Engineer: The target is a protein-tyrosine-phosphatase from Alphaproteobacteria.

Target sequence: MATTILFVCNDNAGLSPMAEACLNAISDGSVRAFSAGLVPASHLAPATARVLAENGIPAGGLAPKSWELFALPHAPSPDMVIALGPDVEDTPVDVWPWPTRHARWAVEPGRSTMSPIEQARKTFSALRRDIEQRFAGCRSVTGAWRQSA

Starting minibinder: QRAEYVDVTNGEPAPAVFDDDGNPFLRRLRKKILTALRSIFAQFGYRVLDLRIARRGDTLYLVYRIETPDGKRLQFRAVPLSYTEEDLRRYLQ

Predicted structure:
Amino acid sequence: MATTILFVCNDNAGLSPMAEACLNAISDGSVRAFSAGLVPASHLAPATARVLAENGIPAGGLAPKSWELFALPHAPSPDMVIALGPDVEDTPVDVWPWPTRHARWAVEPGRSTMSPIEQARKTFSALRRDIEQRFAGCRSVTGAWRQSA
Amino acid sequence: QRAEYVDVTNGEPAPAVFDDDGNPFLRRLRKKILTALRSIFAQFGYRVLDLRIARRGDTLYLVYRIETPDGKRLQFRAVPLSYTEEDLRRYLQ
């Protein structure tokens, strides 16, 4: 059974859907990513949607949604929750039915002179690199998380 | 008011009664949340059979029923939403 990762940012319209897409694109099936927001936006940011399309990633299934949906009875509980950036509040640890690991990743802030699409491309590239580095040694034969990221 | 839902917010199941409110705002919210919830549950073989956004006092609830991967239909669940109506209106924009 795949290890479940939940990426969380504030609006689930940029960072966390990109991270979800990046991890699922490189995963051999041992890890499955989702994304959510603390206060989700109405839609993916247009620049985010454009960058996903440029990389051949369909936007279906990436629409912004609340992290609380993953805490519902019988919802897929994450094995790991990753907060993206310093300004994202932690989700409560006691809402999960098992020992869920919590981590926080630094996300490099954009420059004020970049257009939204330039910033989204840079962010996507940085997340892809971070995910490839952190998950390069993570493999399992269906089911168990064998190494932490 | 309906007494066929199970309220699990305090850890003990009980019949839940909600205000019957034909609010168009809640209907739009239902549609959006149902899409997300079906996507999430489908990844693990669960099917969302029904979802309703219902009000009790000042609190909105997700009231839903699922079918397990082996075809068992579970009782309705009622779970409170922690968002304000303003947050939810912004979510629907």

Analyst: Every structure and binding outcome here comes from computational prediction, with nothing measured.

Engineer: In the first trial, will F44D+Y46N+D87N let the binder engage the target more strongly?

Analyst: Yes, more strongly, by prediction. In the binder's first helix, F44 lies against target F34 and P76; aspartate keeps P76 and trades F34 for a salt bridge with target R32. Loop residue 46 largely withdraws from target H74, position 87 in the second helix stays on target V39, and binder Y83 loses its hydrogen bond to target S66. The charge pairing is a plausible cause, though no replacement is isolated. This design becomes the template.

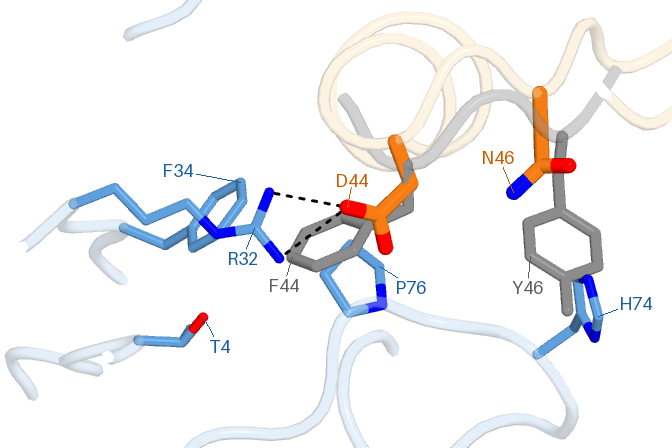
F44D and Y46N near target R32, F34, H74 and P76, with old side chains gray, new ones orange and target residues blue. The close-ups each come from a single predicted structure, whose polar contacts are dashed; only those that persist from model to model count as bonds in the text.

Engineer: Does L62I hurt binding?

Analyst: No, predicted binding is essentially unchanged. On the binder's third strand, leucine and isoleucine both rest against target L72, so moving the side chain's branch seems to matter little. The template stays.

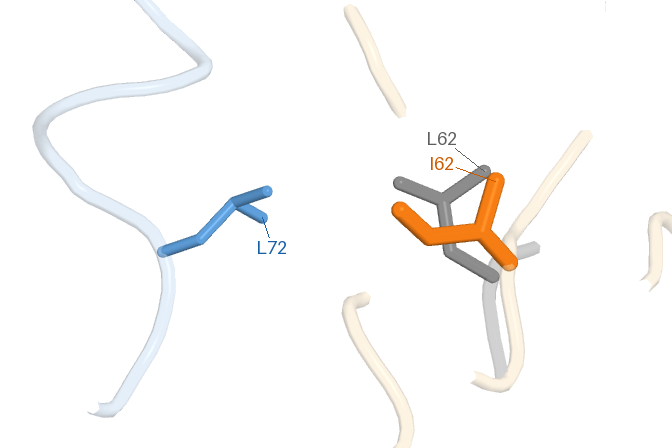
L62I beside target L72.

Engineer: True or false: L62M would boost affinity.

Analyst: False; computed affinity stays level. Methionine only grazes target L72, which suggests that a snug fit here is dispensable. The template keeps leucine.

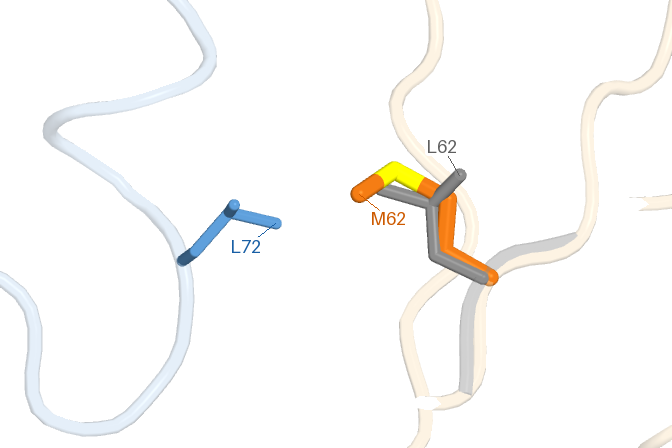
L62M with target L72.

Engineer: Is L81E likely to gain or lose affinity?

Analyst: Likely neither; it is expected to hold. This binder loop residue stops packing against target E68 but keeps its backbone hydrogen bond to it, which needs no particular side chain. Binder N46 gains a hydrogen bond to the backbone of target H74, while binder L62 leaves target L72. The replacement is not kept.

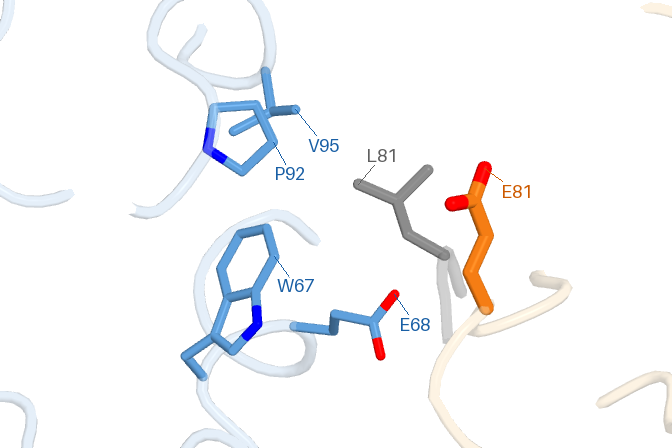
L81E near target W67, E68, P92 and V95.

Engineer: Will L74M+L81K+S82L strengthen the interaction?

Analyst: No, it is modelled as about equally strong. On the binder's fourth strand, M74 settles against target H74, which leucine hardly reaches. Binder K81 keeps only the backbone bond to target E68. Binder L82 gives up serine's side-chain hydrogen bond to E68, keeps the backbone one, and packs against target L38, W67 and E68. Binder L62 again leaves target L72. Gains and losses may cancel, and the template stands.

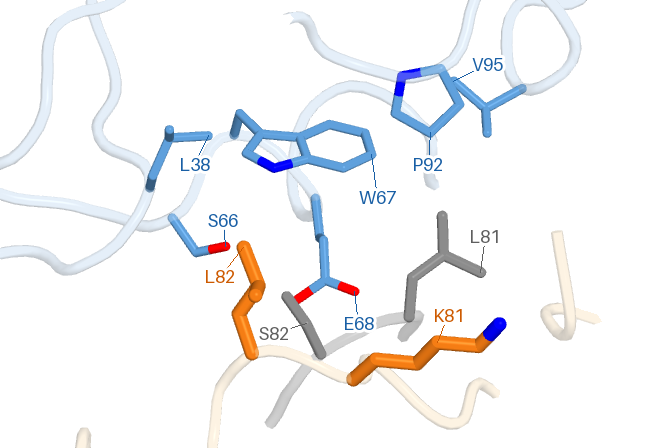
S82L and L81K near target L38, S66, W67 and E68.

Engineer: Does N87R weaken binding?

Analyst: No, the prediction hardly moves. Arginine leaves target V39 to form a hydrogen bond with target S66 and a salt bridge with target E68. Binder S82 loses a hydrogen bond to E68, so arginine may simply displace an existing partner. N87 remains.

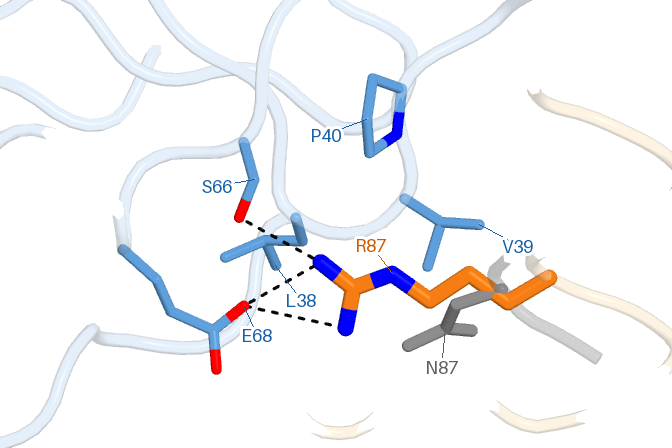
N87R among target V39, S66 and E68.

Engineer: True or false: L81I would raise affinity.

Analyst: False; predicted affinity is level. Isoleucine still touches target E68, but its backbone hydrogen bond to that residue goes, as does a bond from binder S82. The contacts don't explain why this costs so little. The template is unchanged.

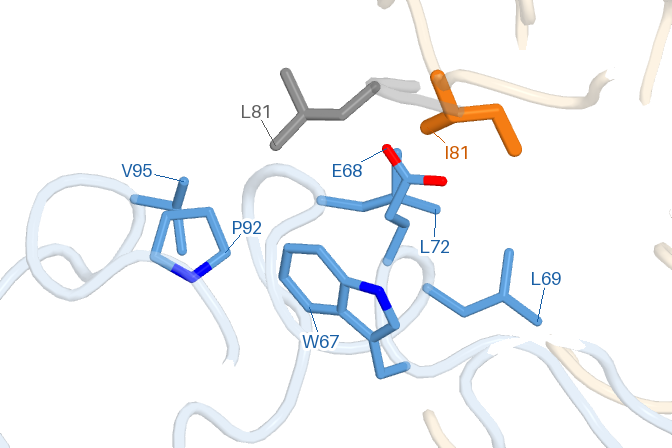
L81I near target W67, E68, L69 and L72.

Engineer: How do you assess R90M, a gain or a loss?

Analyst: Probably neither, according to the prediction. From the binder's second helix, arginine only brushes target D11 and the loop from V39 to S42, and methionine brushes the same loop. In this template there seems to be little to lose. R90 stays.

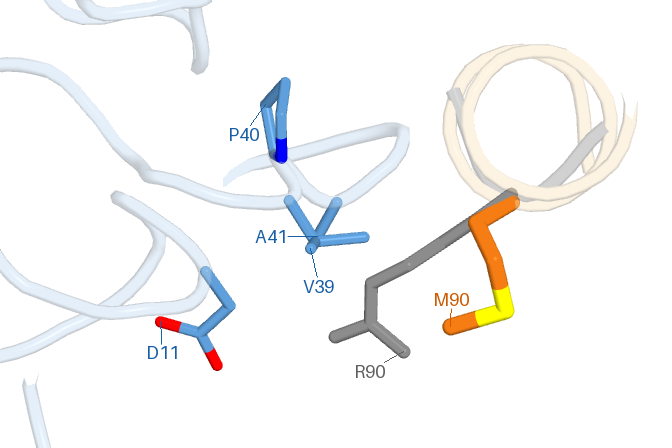
R90M near target D11, V39, P40 and A41.

Engineer: Will Q43L+I66P+L81F make the binder hold on more strongly?

Analyst: No, far less strongly in the prediction. In the binder's first helix, Q43 touches target F34 and makes a backbone hydrogen bond with target R32; leucine instead packs against R32 and P76, and binder D44 loses its salt bridge. Binder P66 still meets target H74, but binder F76 leaves target P73 and H74. Binder F81 lies against target E68 and L69 without the backbone bond. Proline lacks an amide hydrogen and may distort the third strand, though blame cannot be assigned singly. All are discarded.

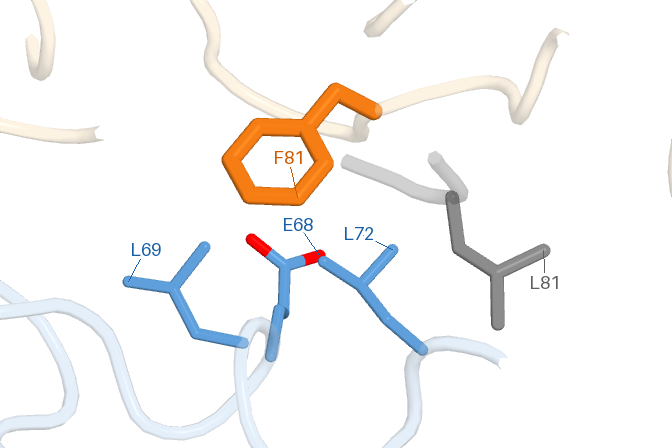
L81F near target E68, L69 and L72, with the old binder laid onto the new pose.

Engineer: Does F76V+P80L+L92V hurt binding?

Analyst: No, computed binding is much the same. On the binder's fourth strand, the smaller V76 keeps target P73 but loses H74, while L80 extends proline's contact with target E68 to L69 and L72. Binder position 92 has no stable contact either way. Elsewhere, binder V8 reaches target P73 and binder L62 leaves target L72. The changes may offset each other, and the template stays.

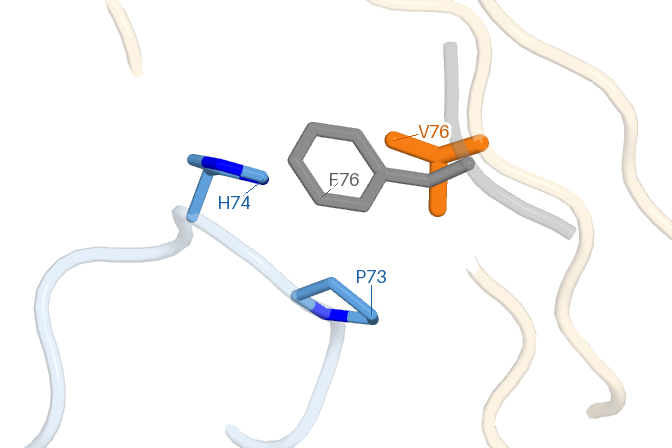
F76V beside target P73 and H74.

Engineer: True or false: A36I+I40Q+Y91M would boost affinity.

Analyst: False; predicted affinity drops sharply. In the binder's first helix, I36 packs against target K65 and L69, which alanine only skims. However, I40 spans target K65, L69, F70 and P76, and glutamine keeps only F70 and P76. Binder M91 retains target P40 but loses tyrosine's hydrogen bond to the backbone of target P64. Binder D44 and N87 also lose packing. A polar amide in a largely hydrophobic patch is a likely culprit, though it is not tested alone. None is kept.

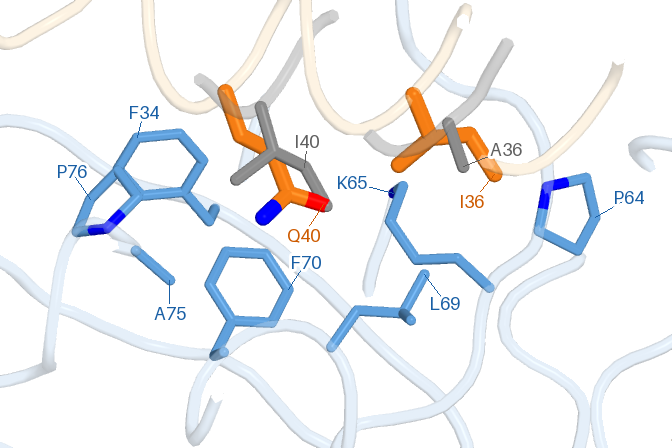
I40Q and A36I among target K65, L69, F70 and P76.

Engineer: Is P80L alone likely to gain or lose affinity?

Analyst: It is predicted to gain. Leucine keeps proline's contact with target E68 and also reaches target L72, plausibly covering more nonpolar surface. Binder R90 now forms a salt bridge with target D11 and packs against target A41, while binder Y91 loses its bond to target P64. The earlier combination may have masked this benefit, perhaps through F76V. P80L joins the template.

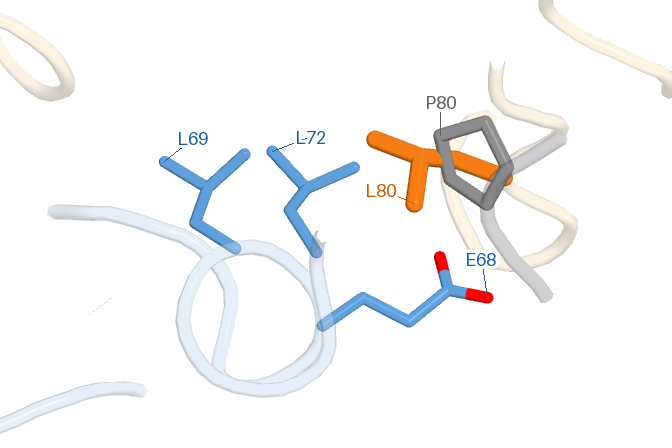
P80L beside target E68, L69 and L72.

Engineer: Will I66L give stronger engagement?

Analyst: No, the computed strength is about the same. Either side chain packs against target H74 from the binder's third strand. Binder R90 moves from target D11 and A41 to V39, which suggests its new salt bridge is not essential. I66 stays.

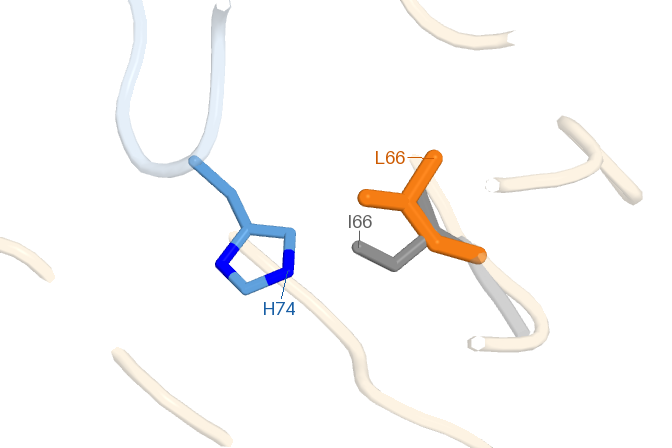
I66L beside target H74.

Engineer: Does K32A+L74H+F76W hurt binding?

Analyst: Yes, it is predicted to hurt. In the binder's first helix, alanine cannot make K32's hydrogen bond to the backbone of target S42. The binder's new histidine packs against target H74, and binder W76 adds a hydrogen bond to that residue while keeping phenylalanine's contacts. Binder R2 and Y5 also reach the target. Yet binder L62 and L80 both leave target L72, and the R90 salt bridge goes. The losses apparently outweigh the additions, with no single cause isolated. The template stands.

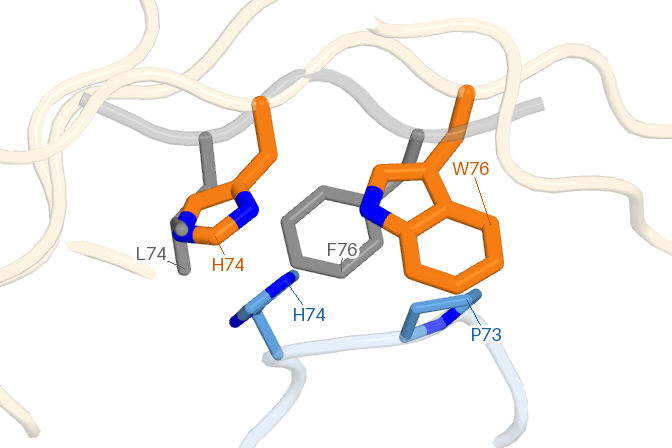
F76W and L74H near target P73 and H74.

Engineer: True or false: A36Y+D44K+R90K would increase affinity.

Analyst: False; modelled affinity falls a long way. Binder Y36 extends alanine's contact with target K65 to A63 and L69 and hydrogen-bonds to the backbone of P64, but binder I40 loses K65. Binder K44 keeps target P76 and forfeits the salt bridge with R32, to which binder Q43 also loses its bond. Binder K90 lets go of target D11 and A41. Charge repulsion from R32 is a plausible cause, though crowding by tyrosine could contribute. The set is dropped.

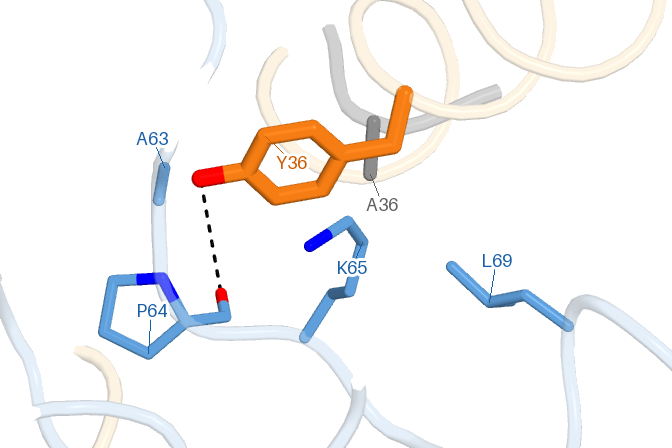
A36Y near target A63, P64, K65 and L69.

Engineer: Would you expect F41L+Y64I+L81E to gain or lose affinity?

Analyst: To lose heavily, by prediction. In the binder's first helix, F41 lies against target H74 and A75. On its third strand, Y64 packs against target L72 and hydrogen-bonds to the backbone of P73. Neither smaller replacement keeps a stable contact, nor does binder E81. The pose shifts, and binder I40 and D44 come off target P76. Since L81E alone is neutral on the earlier template, losing one or both aromatic rings is the likelier cause. The template is retained.

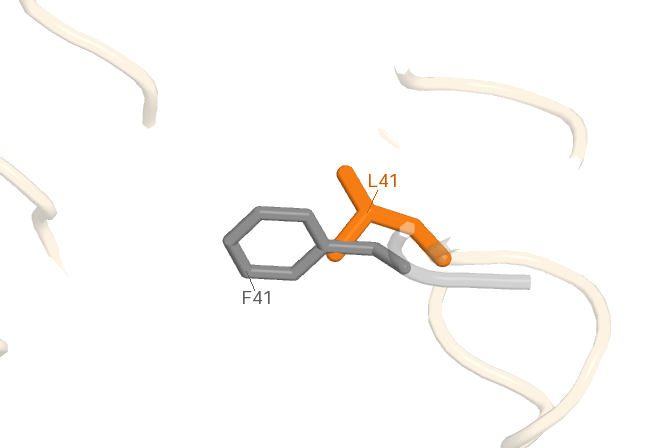
F41L, with the old binder laid onto the new pose.

Engineer: Which design is best overall?

Analyst: The one carrying F44D+Y46N+D87N+P80L. It is predicted to bind far better than the start, with a confidently modelled interface.

Final sequence: QRAEYVDVTNGEPAPAVFDDDGNPFLRRLRKKILTALRSIFAQDGNRVLDLRIARRGDTLYLVYRIETPDGKRLQFRAVLLSYTEENLRRYLQ

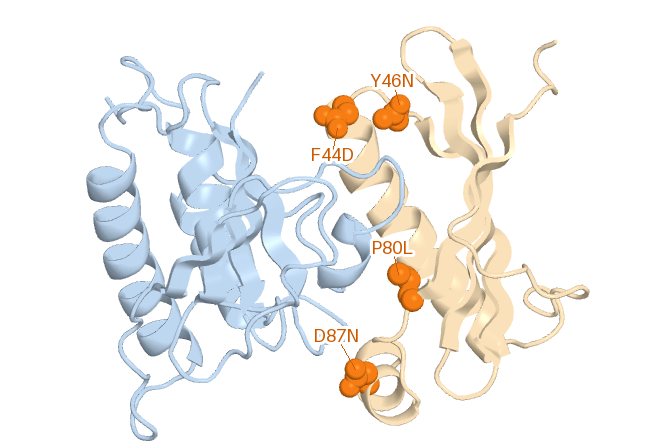
The final complex, with the target pale blue, the binder pale orange and side chains that differ from the start as orange spheres.

Engineer: What does this target want from a binder?

Analyst: The predictions favor hydrophobic coverage of the target's stretch from L69 to P76, with polar contacts around it. On the binder, that means isoleucine at 40, aromatic rings at 41, 64 and 76, aspartate at 44 facing target R32, and leucine at 80 reaching target L72. Leucine at 80 has the only benefit shown in isolation; the rest is inferred from contacts and combined replacements. Binder positions 62, 81, 87 and 90 tolerate the single replacements tried, and 66 accepts leucine.

The predictions caution against combinations that put a polar residue at binder position 40, a positive charge at 44 or proline at 66, or that remove the rings at 41 and 64 or the lysine at 32. They also suggest that added contacts offer little when they displace those already holding the interface.